Biochemist: The surface our nanobody covers is a helical face of Msr8512, a protein from Mesorhizobium. The target sequence is MTDSMLPILRQLHDADGDRARADILLRMPDAVVMTFHPVIDAACHRAGFEAGANFLAVRVSLSLAVRDGKGQPPAELAIVAEQFRIGMAEFSAGAS
The starting binder, numbered sequentially rather than by an antibody scheme, is QVQLQESGGGLVQAGGSLRLSCTVSGRTGSGYIMGWFRQAAGKGREFVAAMRSLLNYTYHTDSVKGRFTISKDSAKNTMYLQMNSLKPEDTAVYYCAHTSGYNFSRRPEKYDNWGQGTQVTVSS

Here is the predicted structure of the unmutated complex.
């Protein structure tokens, strides 16, 4: 497993509980998310972590969205992405 | 404000195929989840498959993986469930469901809009 995976993807695979998975997802670099989002999505579903899969989907959608003439993402999607980030951070912070 | 209409149910022999359709009308917003649920006699509604509007991610319950495929035709505002290798245990009323946003769930109470259902009966 170690030789075939980036360390942060291995950490996600090996995580003990959804709060640990949430922390790992929040820390993932954008390049890793965009390269490996199908693998990350599958890992969330295997773990039954629907909130993680939902966070990932919003994050990927924001990254793929065409920017406007001022280089900004669609405002509604940006608002939703921030709400998901805050919710995931609050969920992660509740881990004991 | 979202209306859903299913079609394509019927009677089929085990090993056969059916294609269910769900036509979506009304205001859907920028992101939504569409799903298929089924209800066998005396059972609750059970998750079958779902897809996200924006990423084309699809999800299937384990018992239908490899046999059922969810897809959409955006030009027709129609979602499909291709059901292959049907088994008698697939017999149920199949429901199309919709919820706005990005909160995918396998739980039926998380979906805001429902079709009327279409009967699928698989004979042995």
């Amino acid at each position: 497993m170690t030789d075939s995976m980036l360390p942060i993807l291995r950490q996600l695979h090996d995580a003990d509980g959804d709060r640990a998975r949430a922390d790992i997802l929040l820390r993932m670099p954008d390049a890793v998310v965009m390269t490996f989002h199908p693998v990350i999505d599958a890992a969330c579903h295997r773990a039954g972590f629907e909130a993680g899969a939902n966070f990932l989907a919003v994050r990927v959608s924001l990254s793929l969205a065409v920017r406007d003439g001022k280089g900004q993402p669609p405002a509604e999607l940006a608002i939703v992405a921030e709400q998901f980030r805050i919710g995931m951070a609050e969920f992660s912070a509740g881990a004991s | 404000q979202v209306q859903l209409q299913e079609s394509g149910g019927g009677l089929v022999q085990a090993g056969g195929s059916l294609r269910l359709s769900c036509t979506v009308s009304g205001r859907t917003g920028s992101g939504y989840i569409m799903g298929w649920f089924r209800q066998a006699a005396g059972k609750g509604r059970e998750f079958v498959a779902a897809m996200r509007s924006l990423l084309n991610y699809t999800y299937h319950t384990d018992s239908v993986k490899g046999r059922f495929t969810i897809s959409k035709d955006s030009a027709k505002n129609t979602m499909y469930l291709q059901m292959n290798s049907l088994k008698p245990e697939d017999t149920a009323v199949y429901y199309c469901a919709h919820t706005s946003g990005y909160n995918f769930s396998r739980r039926p109470e998380k979906y805001d809009n429902w079709g009327q259902g279409t009967q699928v009966t698989v004979s042995s």
How do they meet?

Structural biologist: The binder's CDR2 lies along the target from His37 and Asp41 to Ala57 and Val60. CDR3 reaches the target's Glu50 and Asn54 and a hydrophobic patch of Val58, Leu77, Val80 and Phe84. None of these binders has been made or assayed, so all structures and outcomes are predictions.

Biochemist: Is the Arg52Phe, Asn103Met variant a stronger binder?

Structural biologist: No, it is predicted to be far weaker, with no reliable docking. Binder Arg52 normally hydrogen-bonds to the target's Asn54 and Ala53 backbone and rests on Ala57, while binder Asn103 touches target Phe84. Phenylalanine cannot form those bonds, though either substitution could be responsible.

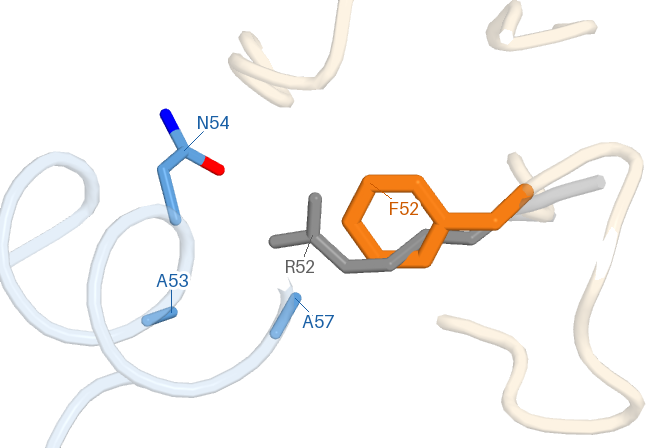
Arg52Phe overlaid on the earlier pose near target Ala53, Asn54 and Ala57, with the old side chain gray, the new one orange and target residues blue. Only one of the repeated predictions is pictured each time, with dashes for its possible hydrogen bonds; the text goes by what most predictions agree on, which may be fewer bonds.

Biochemist: Should we consider Tyr57Asn with Tyr59Ser a downgrade?

Structural biologist: Yes, a large predicted downgrade, and its placement is uncertain. Binder Tyr57 hydrogen-bonds to target His37 and lies against Asp41; binder Tyr59 bonds to target Asp41 and lies against His45. The replacements are polar but probably too short to do the same.

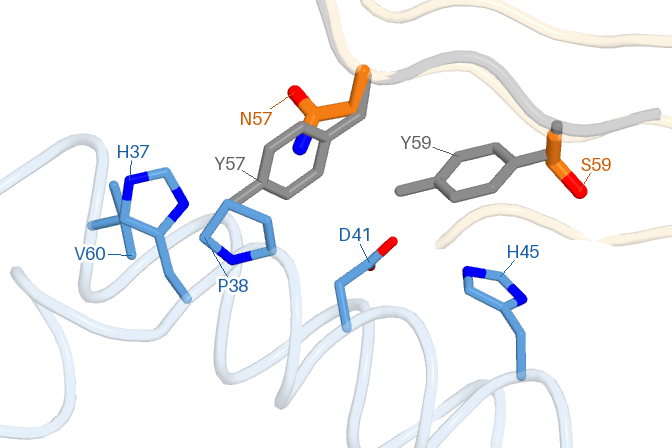
Tyr57Asn and Tyr59Ser overlaid on the earlier pose near target His37, Asp41 and His45.

Biochemist: Does Tyr57His with Phe104Leu weaken the interaction?

Structural biologist: No, the modelled interaction tightens, making this the best design so far. Binder His57 preserves the hydrogen bond to target His37 and the packing on Asp41 with a smaller ring. Binder Leu104 keeps the backbone bond to target Asn54 but gives up phenylalanine's contact with His45 and Glu50. Binder Arg106 also loses its salt bridge to target Glu50, so the contacts don't explain the gain.

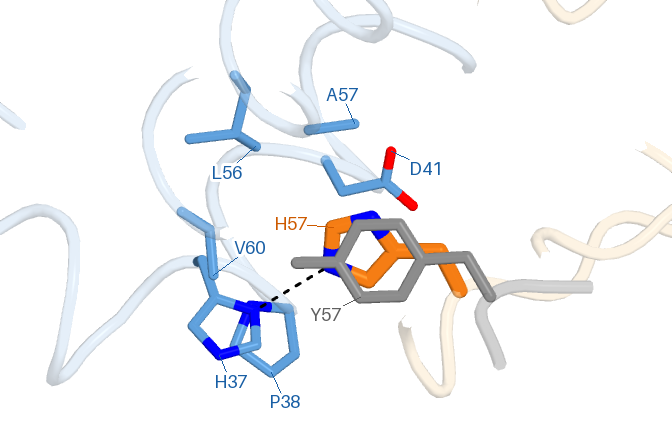
Tyr57His beside target His37, Asp41 and Leu56.

Biochemist: With both carried forward, does adding Tyr59Phe and Tyr102Arg give a stronger binder?

Structural biologist: No, a much weaker one by prediction, without a dependable pose. Phenylalanine lacks the hydroxyl that binder Tyr59 offers to target Asp41 and His45. Binder Tyr102 covers the target's Val58, Ser61, Leu77 and Val80, a mostly nonpolar spot that probably suits a charge poorly.

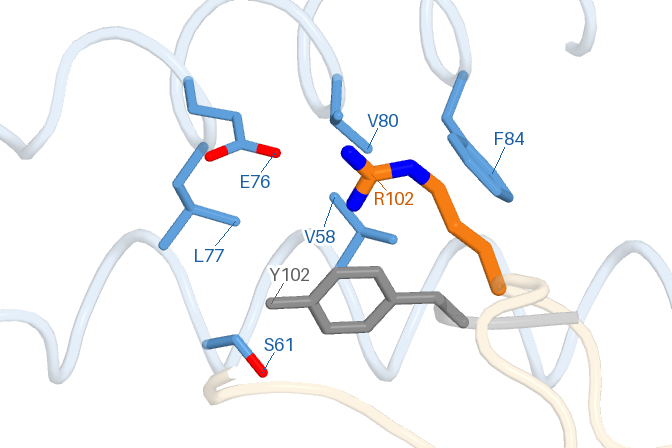
Tyr102Arg overlaid on the earlier pose near target Val58, Leu77 and Val80.

Biochemist: Is Arg52His with Leu55Arg a step down?

Structural biologist: Yes, a steep computed drop, and the docking is unresolved. Histidine may fall short of Arg52's partners, target Ala53 and Asn54. The new arginine brings charge where binder Leu55 rests on the target's nonpolar Ala57 and Val60.

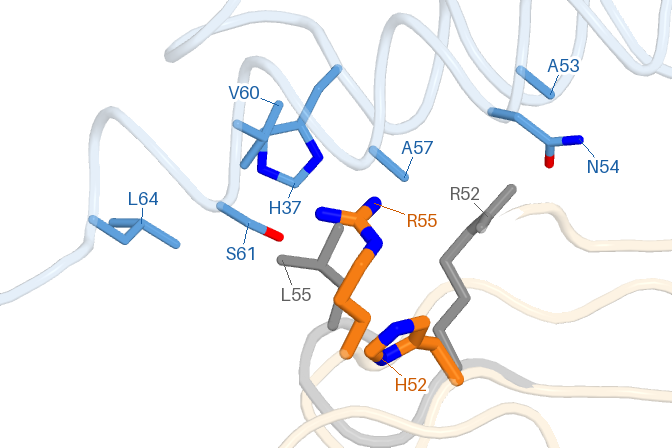
Arg52His and Leu55Arg overlaid on the earlier pose near target Asn54, Ala57 and Val60.

Biochemist: Do glutamines there, Arg52Gln and Leu55Gln, weaken the interaction?

Structural biologist: Yes, greatly in the prediction, which finds no convincing pose. Glutamine can hydrogen-bond but is shorter than arginine, and it is more polar than leucine against target Val60. Merely avoiding a charge at binder position 55 doesn't rescue the pair.

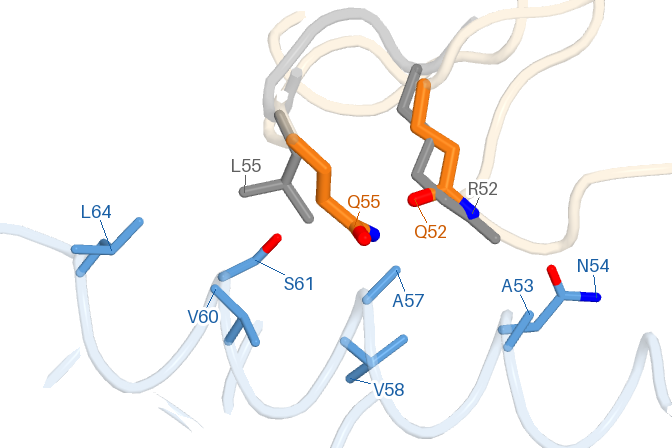
Arg52Gln and Leu55Gln overlaid on the earlier pose near target Asn54, Ala57 and Val60.

Biochemist: Is the Leu54Tyr, Asn103Tyr variant stronger?

Structural biologist: Yes, it is predicted to be far stronger and becomes the best design so far. Binder Leu54 only grazes target Ser61, whereas Tyr54 lies across Ala57, Val58 and Ser61, with a backbone hydrogen bond to Ser61. Binder Asn103 just brushes target Asn54 and Phe84; Tyr103 packs against both, plus Glu50 and Ala51, and bonds to the Ala51 backbone.

Elsewhere, binder Ser30 gains a bond to target Glu76, and binder Tyr102 extends to Glu76 and Phe84, although binder Arg52 lets go of target Ala53. The rings plausibly fill underused space, but their contributions can't be separated.

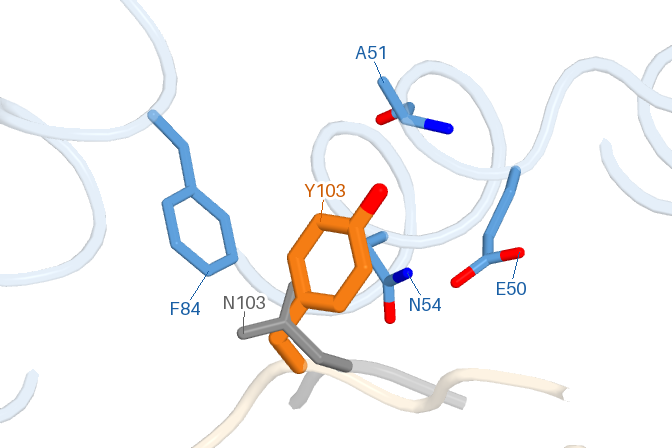
Asn103Tyr among target Glu50, Ala51, Asn54 and Phe84.

Biochemist: Starting from the design with both tyrosines, is Tyr54Asn with Tyr59Ser a downgrade?

Structural biologist: Yes, a severe one as modelled, with no trustworthy placement. The small replacements probably cannot match binder Tyr54's coverage of target Ala57, Val58 and Ser61, or binder Tyr59's remaining contact, with target His45.

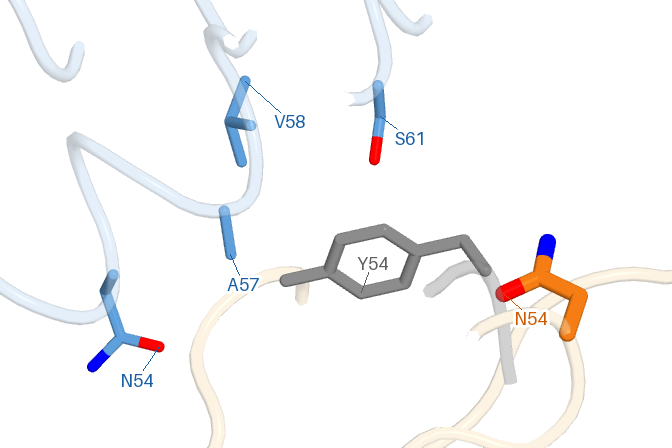
Tyr54Asn overlaid on the earlier pose near target Ala57, Val58 and Ser61.

Biochemist: Does Arg52Tyr with His57Met loosen the interaction?

Structural biologist: Yes, it is expected to weaken sharply, and the pose is in doubt. Binder His57 bonds to target His37 and packs against Asp41 and Leu56; methionine could pack but is a poor hydrogen-bond partner. A rigid tyrosine may also miss binder Arg52's bond to target Asn54.

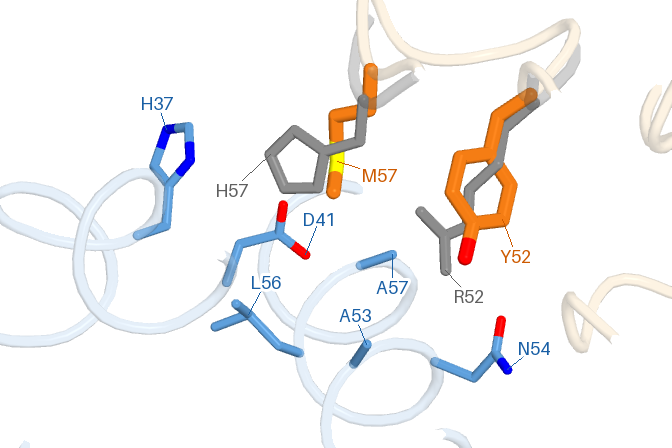
Arg52Tyr and His57Met overlaid on the earlier pose near target His37, Asp41 and Asn54.

Biochemist: Does Leu55Ser with Tyr103Trp bind more strongly?

Structural biologist: No, far more weakly by prediction, with no settled docking. Serine offers little nonpolar surface to target Ala57 and Val60. Tryptophan is bulkier than binder Tyr103 and lacks its hydroxyl, so it may lose the bond to target Ala51.

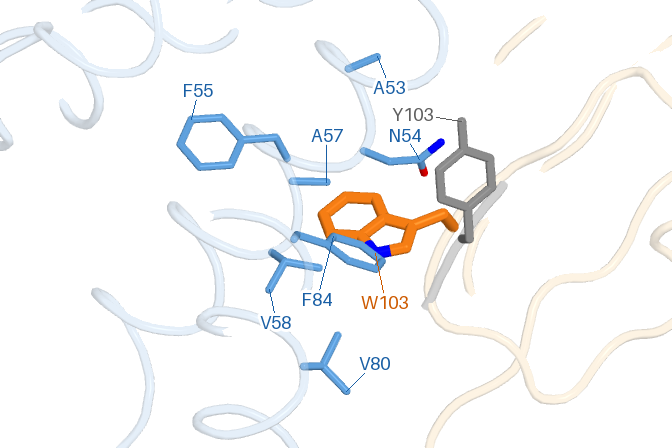
Tyr103Trp overlaid on the earlier pose near target Asn54 and Phe84.

Biochemist: Would Tyr54Leu with Tyr102Lys count as a downgrade?

Structural biologist: Yes, a large computed one, and the binder shifts. Its Leu54 merely skims target Glu76. Of the target residues under Tyr102, Lys102 keeps only Phe84, losing Val58, Glu76, Leu77 and Val80. Binder Ser30 loses its bond too, and Arg52 and Leu55 slide off target Ala57. The two rings may together hold the pose in register.

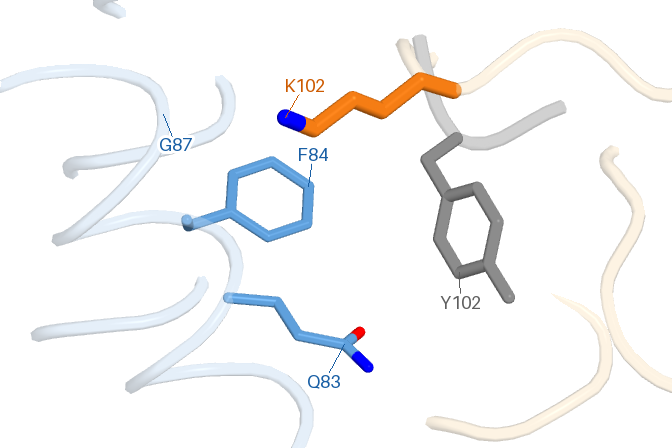
Tyr102Lys near target Gln83, Phe84 and Gly87, with the old binder overlaid on the new pose.

Biochemist: Does Tyr54Pro with Ser105Val weaken binding?

Structural biologist: Yes, heavily in the model, which cannot place the binder with confidence. Proline removes the ring lying on target Ala57 and Val58 and may distort CDR2. Valine lacks the hydroxyl with which binder Ser105 can bond to target Glu50.

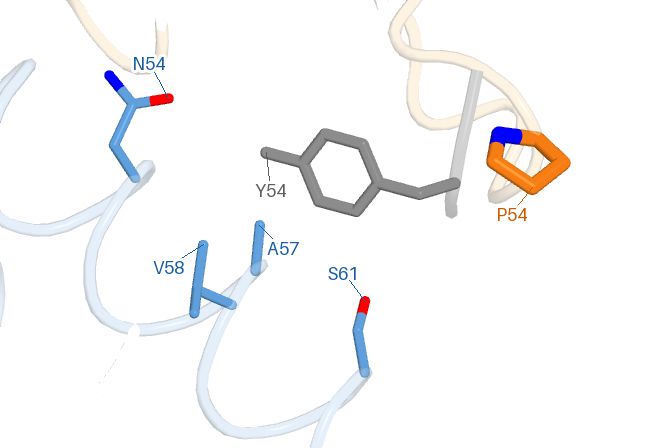
Tyr54Pro overlaid on the earlier pose near target Ala57, Val58 and Ser61.

Biochemist: Is the variant with Tyr103Asn and Leu104Phe, both starting residues, stronger?

Structural biologist: No, it is predicted to be much weaker. Binder Asn103 bonds to target Asn54 and touches Phe84 but abandons Glu50 and Ala51. Binder Phe104 regains target His45 and Glu50, while binder Ser105 loses its Glu50 bond. Binder Tyr54 is still present, so it cannot sustain the gain without this CDR3 pair.

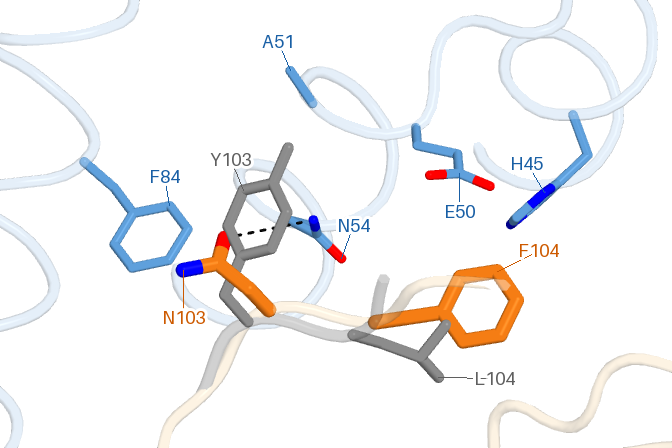
Tyr103Asn and Leu104Phe beside target His45, Glu50, Ala51, Asn54 and Phe84.

Biochemist: Is Arg52Tyr with Leu55Ala a step backward?

Structural biologist: Yes, a long one by prediction, with no credible pose. Both original binder residues rest on target Ala57. Alanine is nonpolar but probably too small to reach target Val60, and arginine's bond to target Asn54 is again at risk.

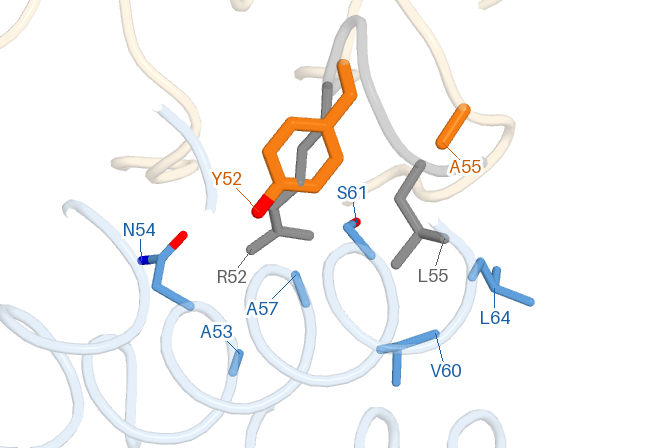
Arg52Tyr and Leu55Ala overlaid on the earlier pose near target Asn54, Ala57 and Val60.

Biochemist: Does Arg52Ile with Ser105Lys weaken the interaction?

Structural biologist: Yes, the computed interaction is far weaker, and the pose moves. Binder Ile52 loses the bond to target Asn54 and hardly reaches Ala57. Lysine might seem a natural partner for target Glu50, yet binder Lys105 makes no lasting contact. Binder Tyr54 drifts from target Ala57 and Val58 to Ala65.

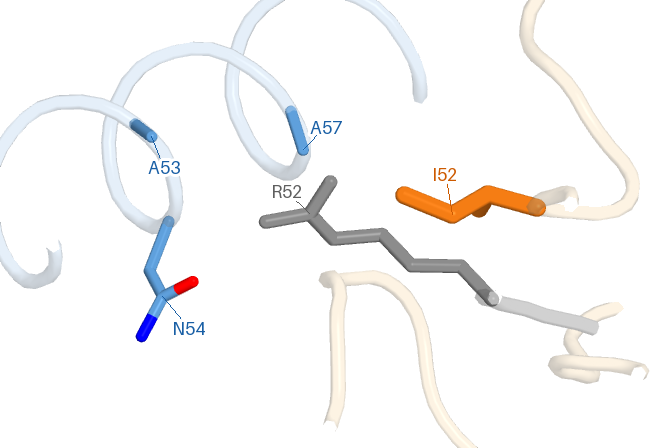
Arg52Ile near target Ala53, Asn54 and Ala57.

Biochemist: Does Tyr59Asn with Tyr103Trp make a stronger binder?

Structural biologist: No, a far weaker one is predicted, with uncertain docking. Asparagine removes the ring against target His45, and tryptophan may crowd the space between target Ala51 and Phe84. Tryptophan has now fared badly with different partners, which is suggestive without isolating it.

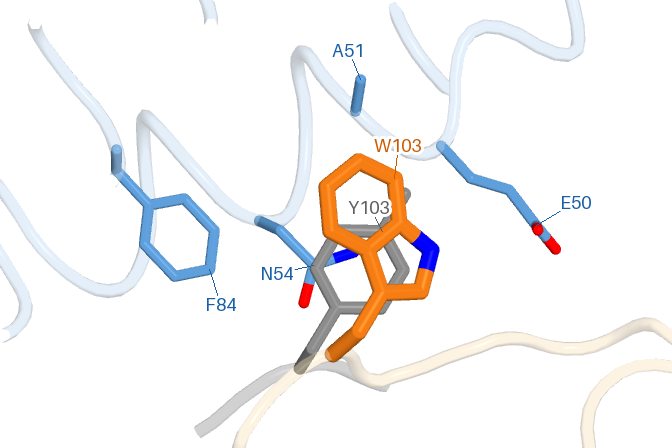
Tyr103Trp with target Glu50, Ala51, Asn54 and Phe84.

Biochemist: Is Arg52His with Leu104Arg a downgrade?

Structural biologist: Yes, a major predicted downgrade, lacking a reliable pose. Both binder positions bond to target Asn54. Leu104 does so through its backbone, which arginine could also supply, so losing Arg52 is the simpler explanation, though an unproven one.

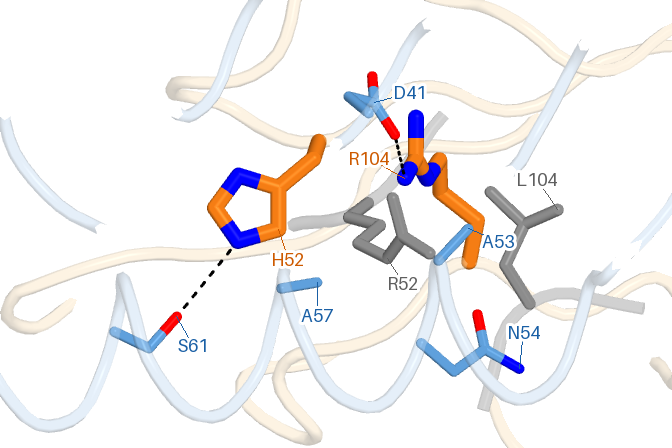
Arg52His and Leu104Arg near target Asp41, Asn54 and Ala57.

Biochemist: Which design is best overall?

Structural biologist: The one carrying Leu54Tyr, Tyr57His, Asn103Tyr and Phe104Leu. It is predicted to bind far better than the start, with a confidently modelled interface. Its sequence is QVQLQESGGGLVQAGGSLRLSCTVSGRTGSGYIMGWFRQAAGKGREFVAAMRSYLNHTYHTDSVKGRFTISKDSAKNTMYLQMNSLKPEDTAVYYCAHTSGYYLSRRPEKYDNWGQGTQVTVSS

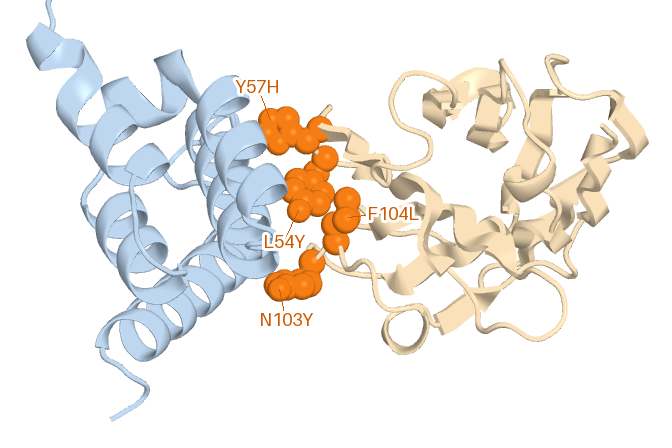
The final complex, with the target pale blue, the binder pale orange and side chains that differ from the start as orange spheres.

Biochemist: What does this target want from a binder?

Structural biologist: The predictions favor broad rings and nonpolar packing, edged with hydrogen bonds. That means binder tyrosines at 54 over target Ala57, Val58 and Ser61, at 102 on the hydrophobic patch, at 103 between Ala51 and Phe84, and at 59 against His45. They favor Leu55 against target Val60, long Arg52 reaching target Asn54, and His57 bonding to target His37. In CDR3, the backbone of Leu104 holds target Asn54, and small, polar Ser105 meets target Glu50.

The predictions disfavor replacing binder Arg52, shrinking those tyrosines, putting charge at 55 or 102, making 55 small or polar, and enlarging 103 to tryptophan. Since the substitutions all come in pairs, each single-position preference remains an inference.